# Substitutions in a minibinder against a HemN C-terminal domain-containing protein

Target, from Chloroflexota (possibly a single domain of the protein): MFPASSSSSPARPAFPRTPATISALRIDRETEIGETMMMGLRLTREGVSRARFQARFGADFVDIFAEQIARMLDFGLLEWVGEPEDALRLSPRGYLLGNRVFQEFV

Starting minibinder, 74 residues: SSEEFREMVSMTRFLLRRRLRKLPGASPEQRARLEAALPRLPERFRELLRRRGGRARPEDVLAEVRREVWRELQ

Predicted starting complex, target first:
Amino acid sequence: MFPASSSSSPARPAFPRTPATISALRIDRETEIGETMMMGLRLTREGVSRARFQARFGADFVDIFAEQIARMLDFGLLEWVGEPEDALRLSPRGYLLGNRVFQEFV
Amino acid sequence: SSEEFREMVSMTRFLLRRRLRKLPGASPEQRARLEAALPRLPERFRELLRRRGGRARPEDVLAEVRREVWRELQ
Repeated sequence: MFPASSSSSPARPAFPRTPATISALRIDRETEIGETMMMGLRLTREGVSRARFQARFGADFVDIFAEQIARMLDFGLLEWVGEPEDALRLSPRGYLLGNRVFQEFV
Repeated sequence: SSEEFREMVSMTRFLLRRRLRKLPGASPEQRARLEAALPRLPERFRELLRRRGGRARPEDVLAEVRREVWRELQ
């Protein structure tokens, strides 16, 4: 468990923007999905949980990234975990070649 | 672990920068605000973990920190 500390954000710039400017910083669902794959694969040994992903995004990442996953499985850089395929993670070789794998999802 | 924490910070920094590069409407001021916010990521992670207690999953913490920083660029 990491220790806690307090923080505060600085004040915003003096020229707030129109609604169009605010929506220019809006993150689309596709970008958030790719980030989730990359972080799950990179940061965890259990990989990205299929059930957890579907609960968060309302979609199965297998359907979203079918070609990328098939390719990385064929190269031996990703592997399924669980029974049946509950989570997708880096294989040991994929861990060594991590950037090659992450490019497929972001 | 301390190695995991460092990787969480590094990855969050990478993804926030990537988001901003992909957005054609980001102003120079918003880009500068992001860069000014990045050194404080470790403190933000520590604060969020304190607030959520010992049961926070890493991916939830990462998503929350990214959302907080992004909101502040407005």

The site combined a helical hydrophobic patch (target Met38, Met39 and Leu43), charged neighbours Glu35 and Arg42, and a second nonpolar patch at Leu25 and Ile27. The binder met it mainly through helices 1 and 3.

Every structure and ranking here came from computational prediction, and none from an experiment. Each mutant was made from, and compared with, the best binder so far, called the incumbent.

## 1. Binder position 43

Tyrosine in place of Glu43 ranked about level with the starting design, which remained the incumbent. Although the pose shifted, neither side chain at this helix 2 position held a steady contact with the target.

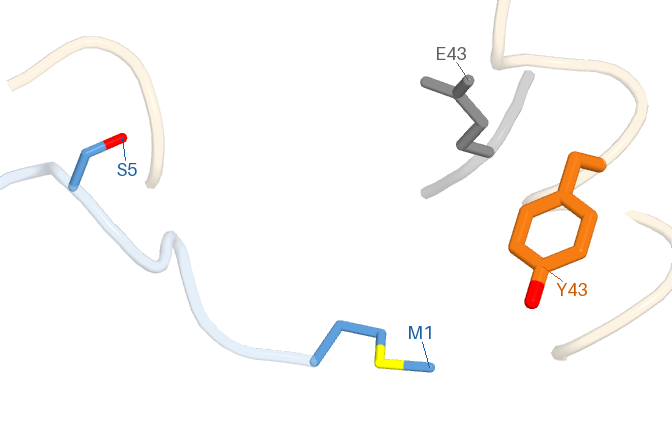
Tyrosine (orange) in place of Glu43 (gray), with target Met1 and Ser5 in blue. Throughout, dashed lines are the polar contacts of just the one model drawn; the discussion ignores those that don't recur across predictions.

## 2. Binder position 11

Phenylalanine in place of Met11 ranked higher and was kept. Both residues reached from helix 1 to target Met38, Met39, Arg42 and Leu43, so the rigid ring probably filled the same patch better. The pose moved, and the gain came despite losses elsewhere, including binder Glu59's salt bridge to target Arg52.

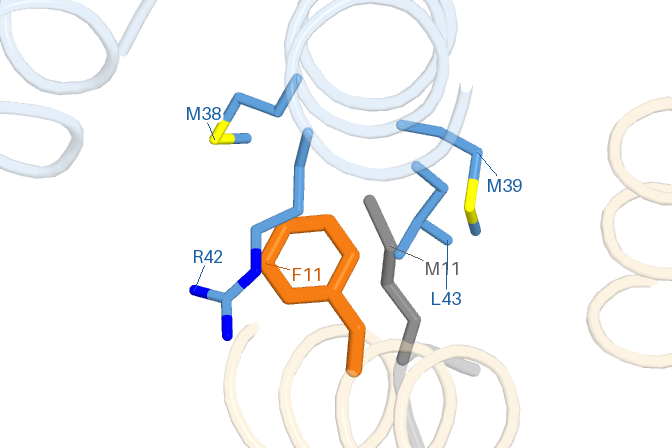
Phenylalanine in place of Met11, with target Met38, Met39, Arg42 and Leu43.

## 3. Binder positions 60 and 74

With tyrosine in place of Asp60 and lysine in place of Gln74, the mutant ranked lower. Tyr60, on helix 3, only grazed target Arg52, where aspartate had made no lasting contact. The terminal lysine gave up glutamine's packing against target Leu25. Either substitution could have been responsible.

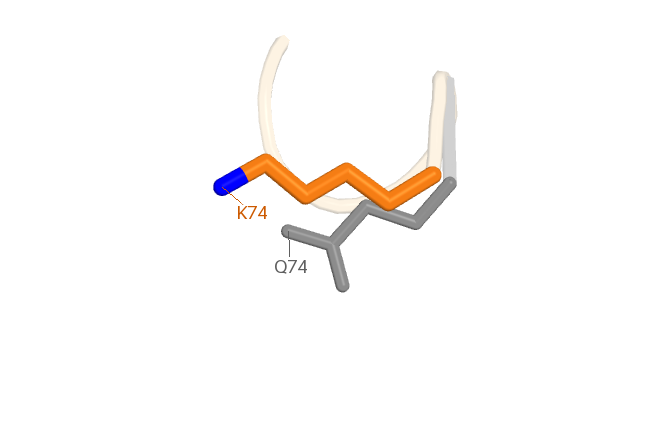
Lysine in place of Gln74, with the old binder overlaid on the new pose and no target residue near enough to draw.

## 4. Binder positions 15 and 70

Isoleucine in place of Leu15, together with phenylalanine in place of Trp70, ranked below the incumbent. In a shifted pose, Ile15 on helix 1 still touched target Glu35 and added Met39. Phe70 on helix 3 retained target Ile27 but lost both the packing and the backbone hydrogen bond to Leu25. Phenylalanine lacks tryptophan's NH donor, a plausible cause that this pair did not isolate.

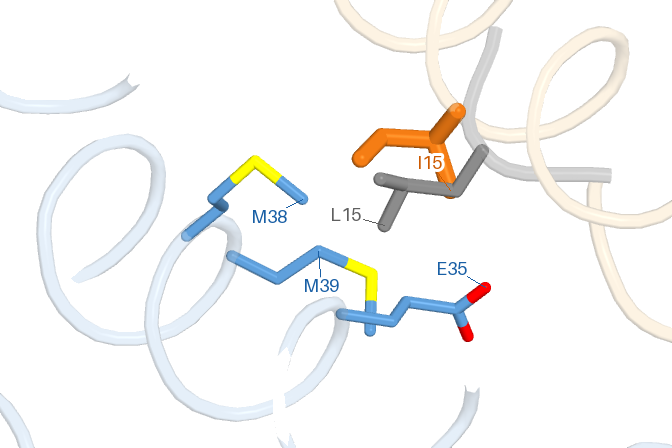
Isoleucine in place of Leu15, with target Glu35, Met38 and Met39.

## 5. Binder positions 11 and 73

The mutant carrying aspartate in place of Phe11 and isoleucine in place of Leu73 ranked lower. Asp11 formed a salt bridge with target Arg42 but no longer reached Met38 or Leu43. On helix 3, Ile73 merely brushed target Leu25, against which leucine had packed. The new charge pair apparently could not offset the combined loss of hydrophobic contact.

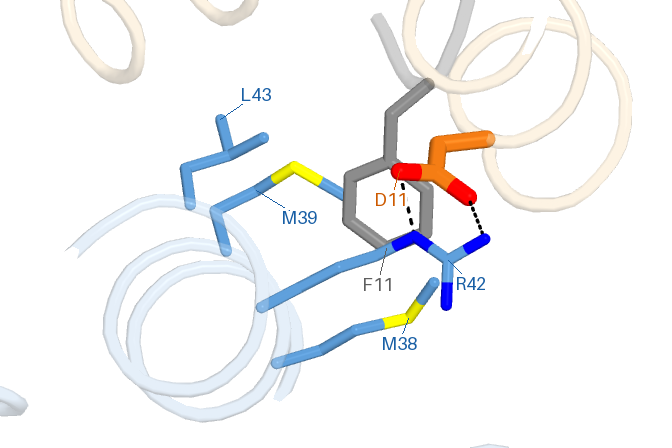
Aspartate in place of Phe11, with target Met38, Met39, Arg42 and Leu43.

## 6. Binder position 70

Isoleucine in place of Trp70 lowered the ranking. It still lay against target Leu25, but the backbone hydrogen bond and the Ile27 contact disappeared as the pose moved. Tryptophan probably suited this spot by combining a broad ring with a donor, which neither replacement could do.

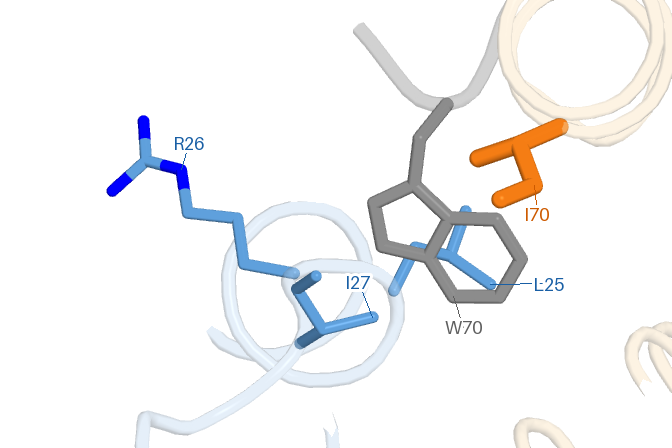
Isoleucine in place of Trp70, with target Leu25, Arg26 and Ile27.

## 7. Binder position 19

Glutamate in place of Arg19 ranked far lower. From helix 1, arginine had rested against target Ile27 and formed a salt bridge with Glu35. The mutant could not be placed reliably on the target, plausibly because reversing the charge turned attraction to Glu35 into repulsion.

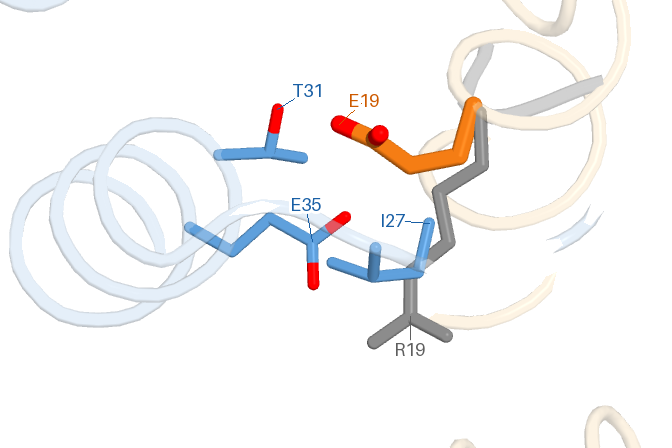
Glutamate in place of Arg19, overlaid on the earlier pose, with target Ile27, Thr31 and Glu35.

## 8. Binder position 74

Glycine in place of Gln74 left the ranking essentially unchanged, and the incumbent stayed. The terminal contact with target Leu25 vanished while several others rearranged. That contact therefore seemed dispensable, and its loss alone was unlikely to explain mutant 3.

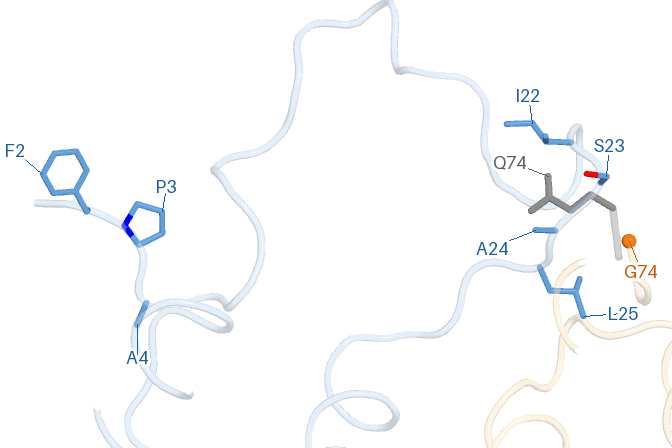
Glycine in place of Gln74, with target residues including Ser23, Ala24 and Leu25.

## 9. Binder positions 19 and 57

Combining glutamine in place of Arg19 with asparagine in place of Arg57 sent the ranking far lower. No trustworthy pose emerged. Arg57, in a binder loop, had lain against the like-charged target Arg52, while Arg19 had paired with target Glu35. Neutral glutamine cannot form that salt bridge, an explanation consistent with mutant 7, though Asn57 may have contributed.

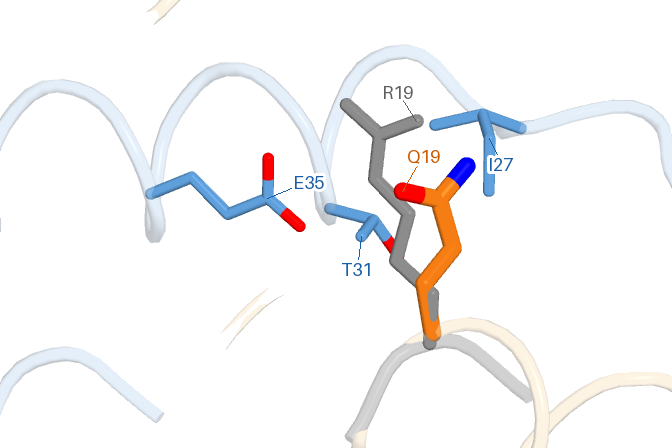
Glutamine in place of Arg19, overlaid on the earlier pose, with target Ile27, Thr31 and Glu35.

## 10. Binder positions 23 and 30

Phenylalanine in place of Leu23, paired with valine in place of Gln30, ranked higher and gave a new incumbent. In the loop after helix 1, Phe23 kept leucine's contacts with target Ala24 and Leu25 and extended to Ile27. Val30, on helix 2, touched target Leu25 more lightly than glutamine had. Broader coverage of the nonpolar patch may have helped, but neither substitution was tested alone.

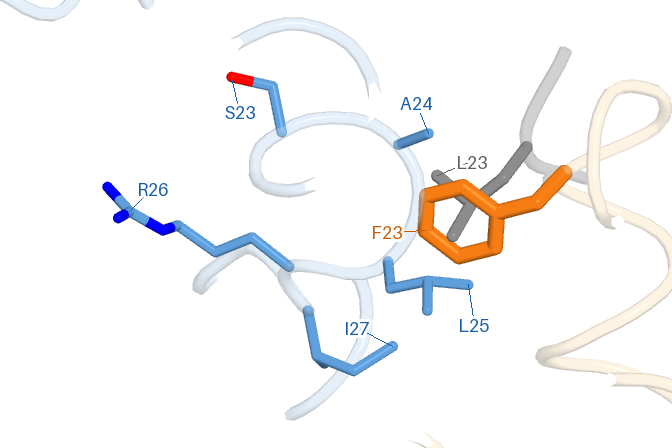
Phenylalanine in place of Leu23, with target Ser23 through Ile27.

## 11. Binder position 66

Tyrosine in place of Arg66 ranked lower. On helix 3, a salt bridge to target Glu35 became a hydrogen bond, with packing retained. The pose shifted, and binder Lys22 lost its hydrogen bond to target Thr31. The bulky, rigid ring may have fitted poorly here.

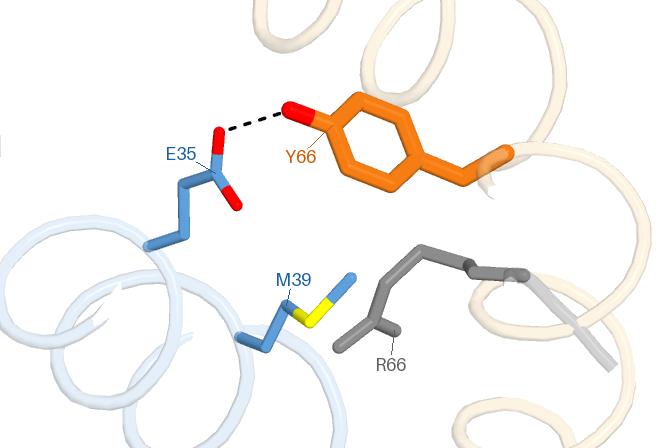
Tyrosine in place of Arg66, with target Glu35 and Met39.

## 12. Binder position 27

With alanine in place of Ser27, the design ranked far lower. Its pose was too uncertain to interpret, and serine had made no steady target contact, so contacts did not explain the drop. The hydroxyl may have stabilized the binder loop leading into helix 2.

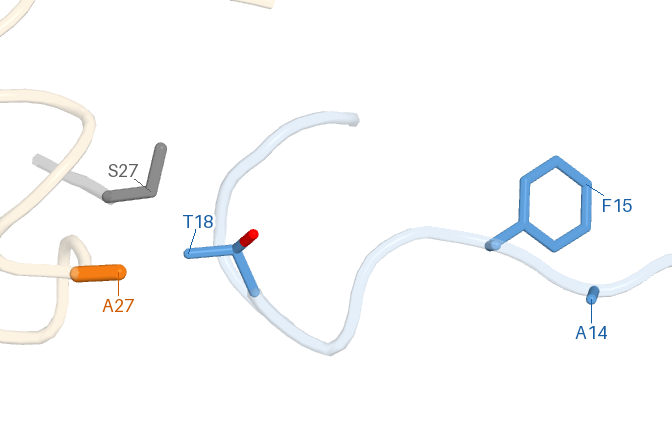
Alanine in place of Ser27, with target Ala14, Phe15 and Thr18.

## 13. Binder position 59

Isoleucine in place of Glu59 ranked higher and was carried forward. Glutamate had touched only target Thr44, whereas isoleucine also reached Met39 and Leu43. A branched nonpolar side chain on helix 3 evidently suited this edge of the hydrophobic patch.

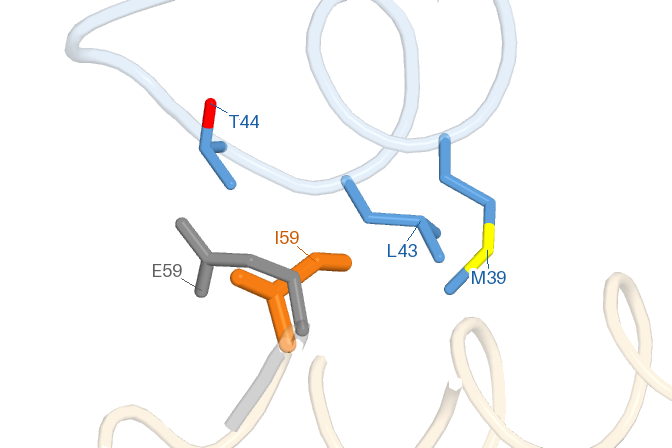
Isoleucine in place of Glu59, with target Met39, Leu43 and Thr44.

## 14. Binder positions 63 and 66

The mutant with glycine in place of Ala63 and valine in place of Arg66 ranked higher and became the incumbent. On helix 3, position 63 skimmed target Met39 as before, while Val66 gave up the salt bridge and scarcely reached target Glu35. Elsewhere, binder Phe14 gained target Met38, and binder Arg18 gained target Gly34 and a hydrogen bond to the Thr31 backbone, though other packing was lost. Less bulk may have let helix 1 settle differently, but the two substitutions could not be credited separately.

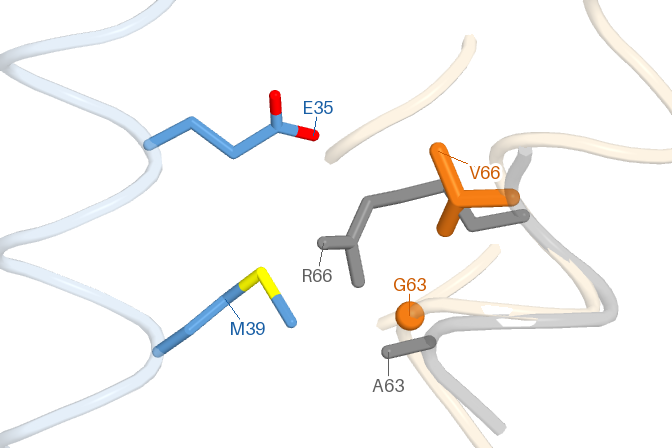
Valine in place of Arg66 and glycine in place of Ala63, with target Glu35 and Met39 and the old binder overlaid on the new pose.

## 15. Binder position 59

Restoring glutamate in place of Ile59 lowered the ranking. It maintained contact with target Leu43 and Thr44 but lost Met39, which binder Leu62 picked up. As in mutant 13, a nonpolar side chain seemed to fit here better than a carboxylate.

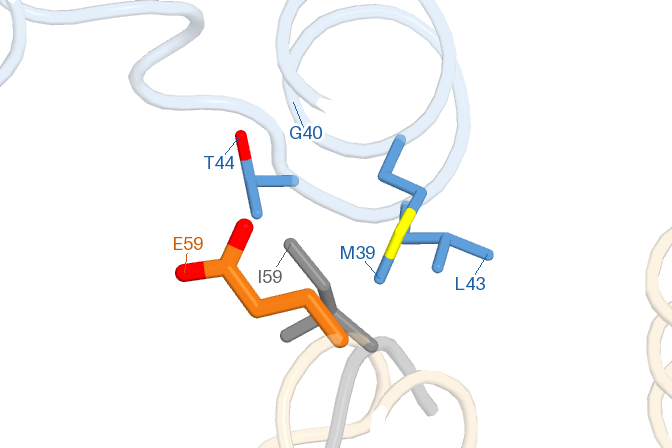
Glutamate in place of Ile59, with target Met39, Gly40, Leu43 and Thr44.

## 16. Binder position 18

Lysine in place of Arg18 ranked below the incumbent. From helix 1, arginine had hydrogen-bonded to the backbones of target Thr31 and Phe105 and lain against Gly34, Met38 and Val106. Lysine kept only the Val106 contact. Since the charge was preserved, the flat guanidinium group and its spread of donors probably mattered.

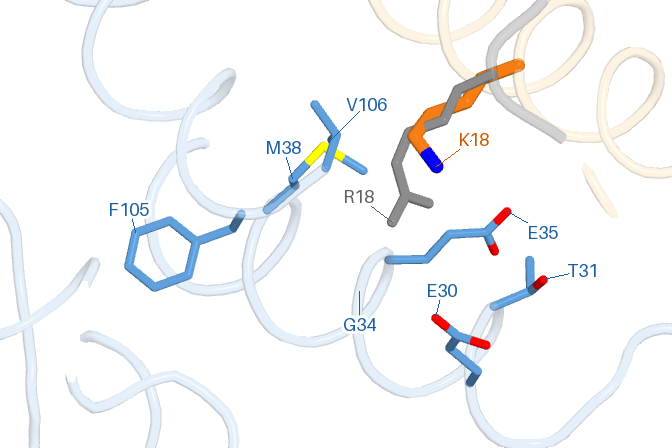
Lysine in place of Arg18, with target residues including Thr31, Gly34, Met38, Phe105 and Val106.

## The final design and what the predictions favored

Mutant 14 was the best overall, ranking far higher than the start with a confidently predicted interface. It carried the new residues Phe11, Phe23, Val30, Ile59, Gly63 and Val66.

Final sequence: SSEEFREMVSFTRFLLRRRLRKFPGASPEVRARLEAALPRLPERFRELLRRRGGRARPIDVLGEVVREVWRELQ

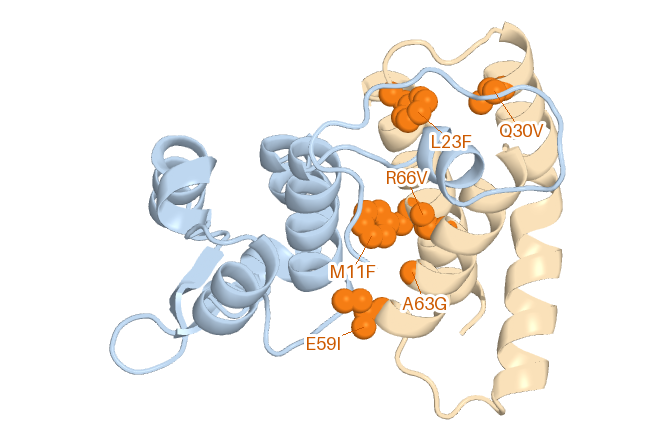
The final complex, with the target pale blue, the binder pale orange and side chains differing from the start as orange spheres.

The predictions favored nonpolar cover for target Met38, Met39 and Leu43: an aromatic ring at binder position 11 and isoleucine at 59, supported by Phe14, Leu15 and Leu62. At target Leu25 and Ile27, they favored binder Trp70 with its backbone hydrogen bond, alongside Phe23, which arrived together with Val30.

They also favored arginine at binder position 19, to pair with target Glu35, and at 18, to reach the target backbone. Position 66 needed no salt bridge when valine was accompanied by Gly63.

The predictions argued against acidic residues at binder positions 19 and 59, and probably 11, as well as smaller replacements for Trp70, lysine at 18 and tyrosine at 66. They also favored keeping binder Ser27, even though it held no steady contact with the target.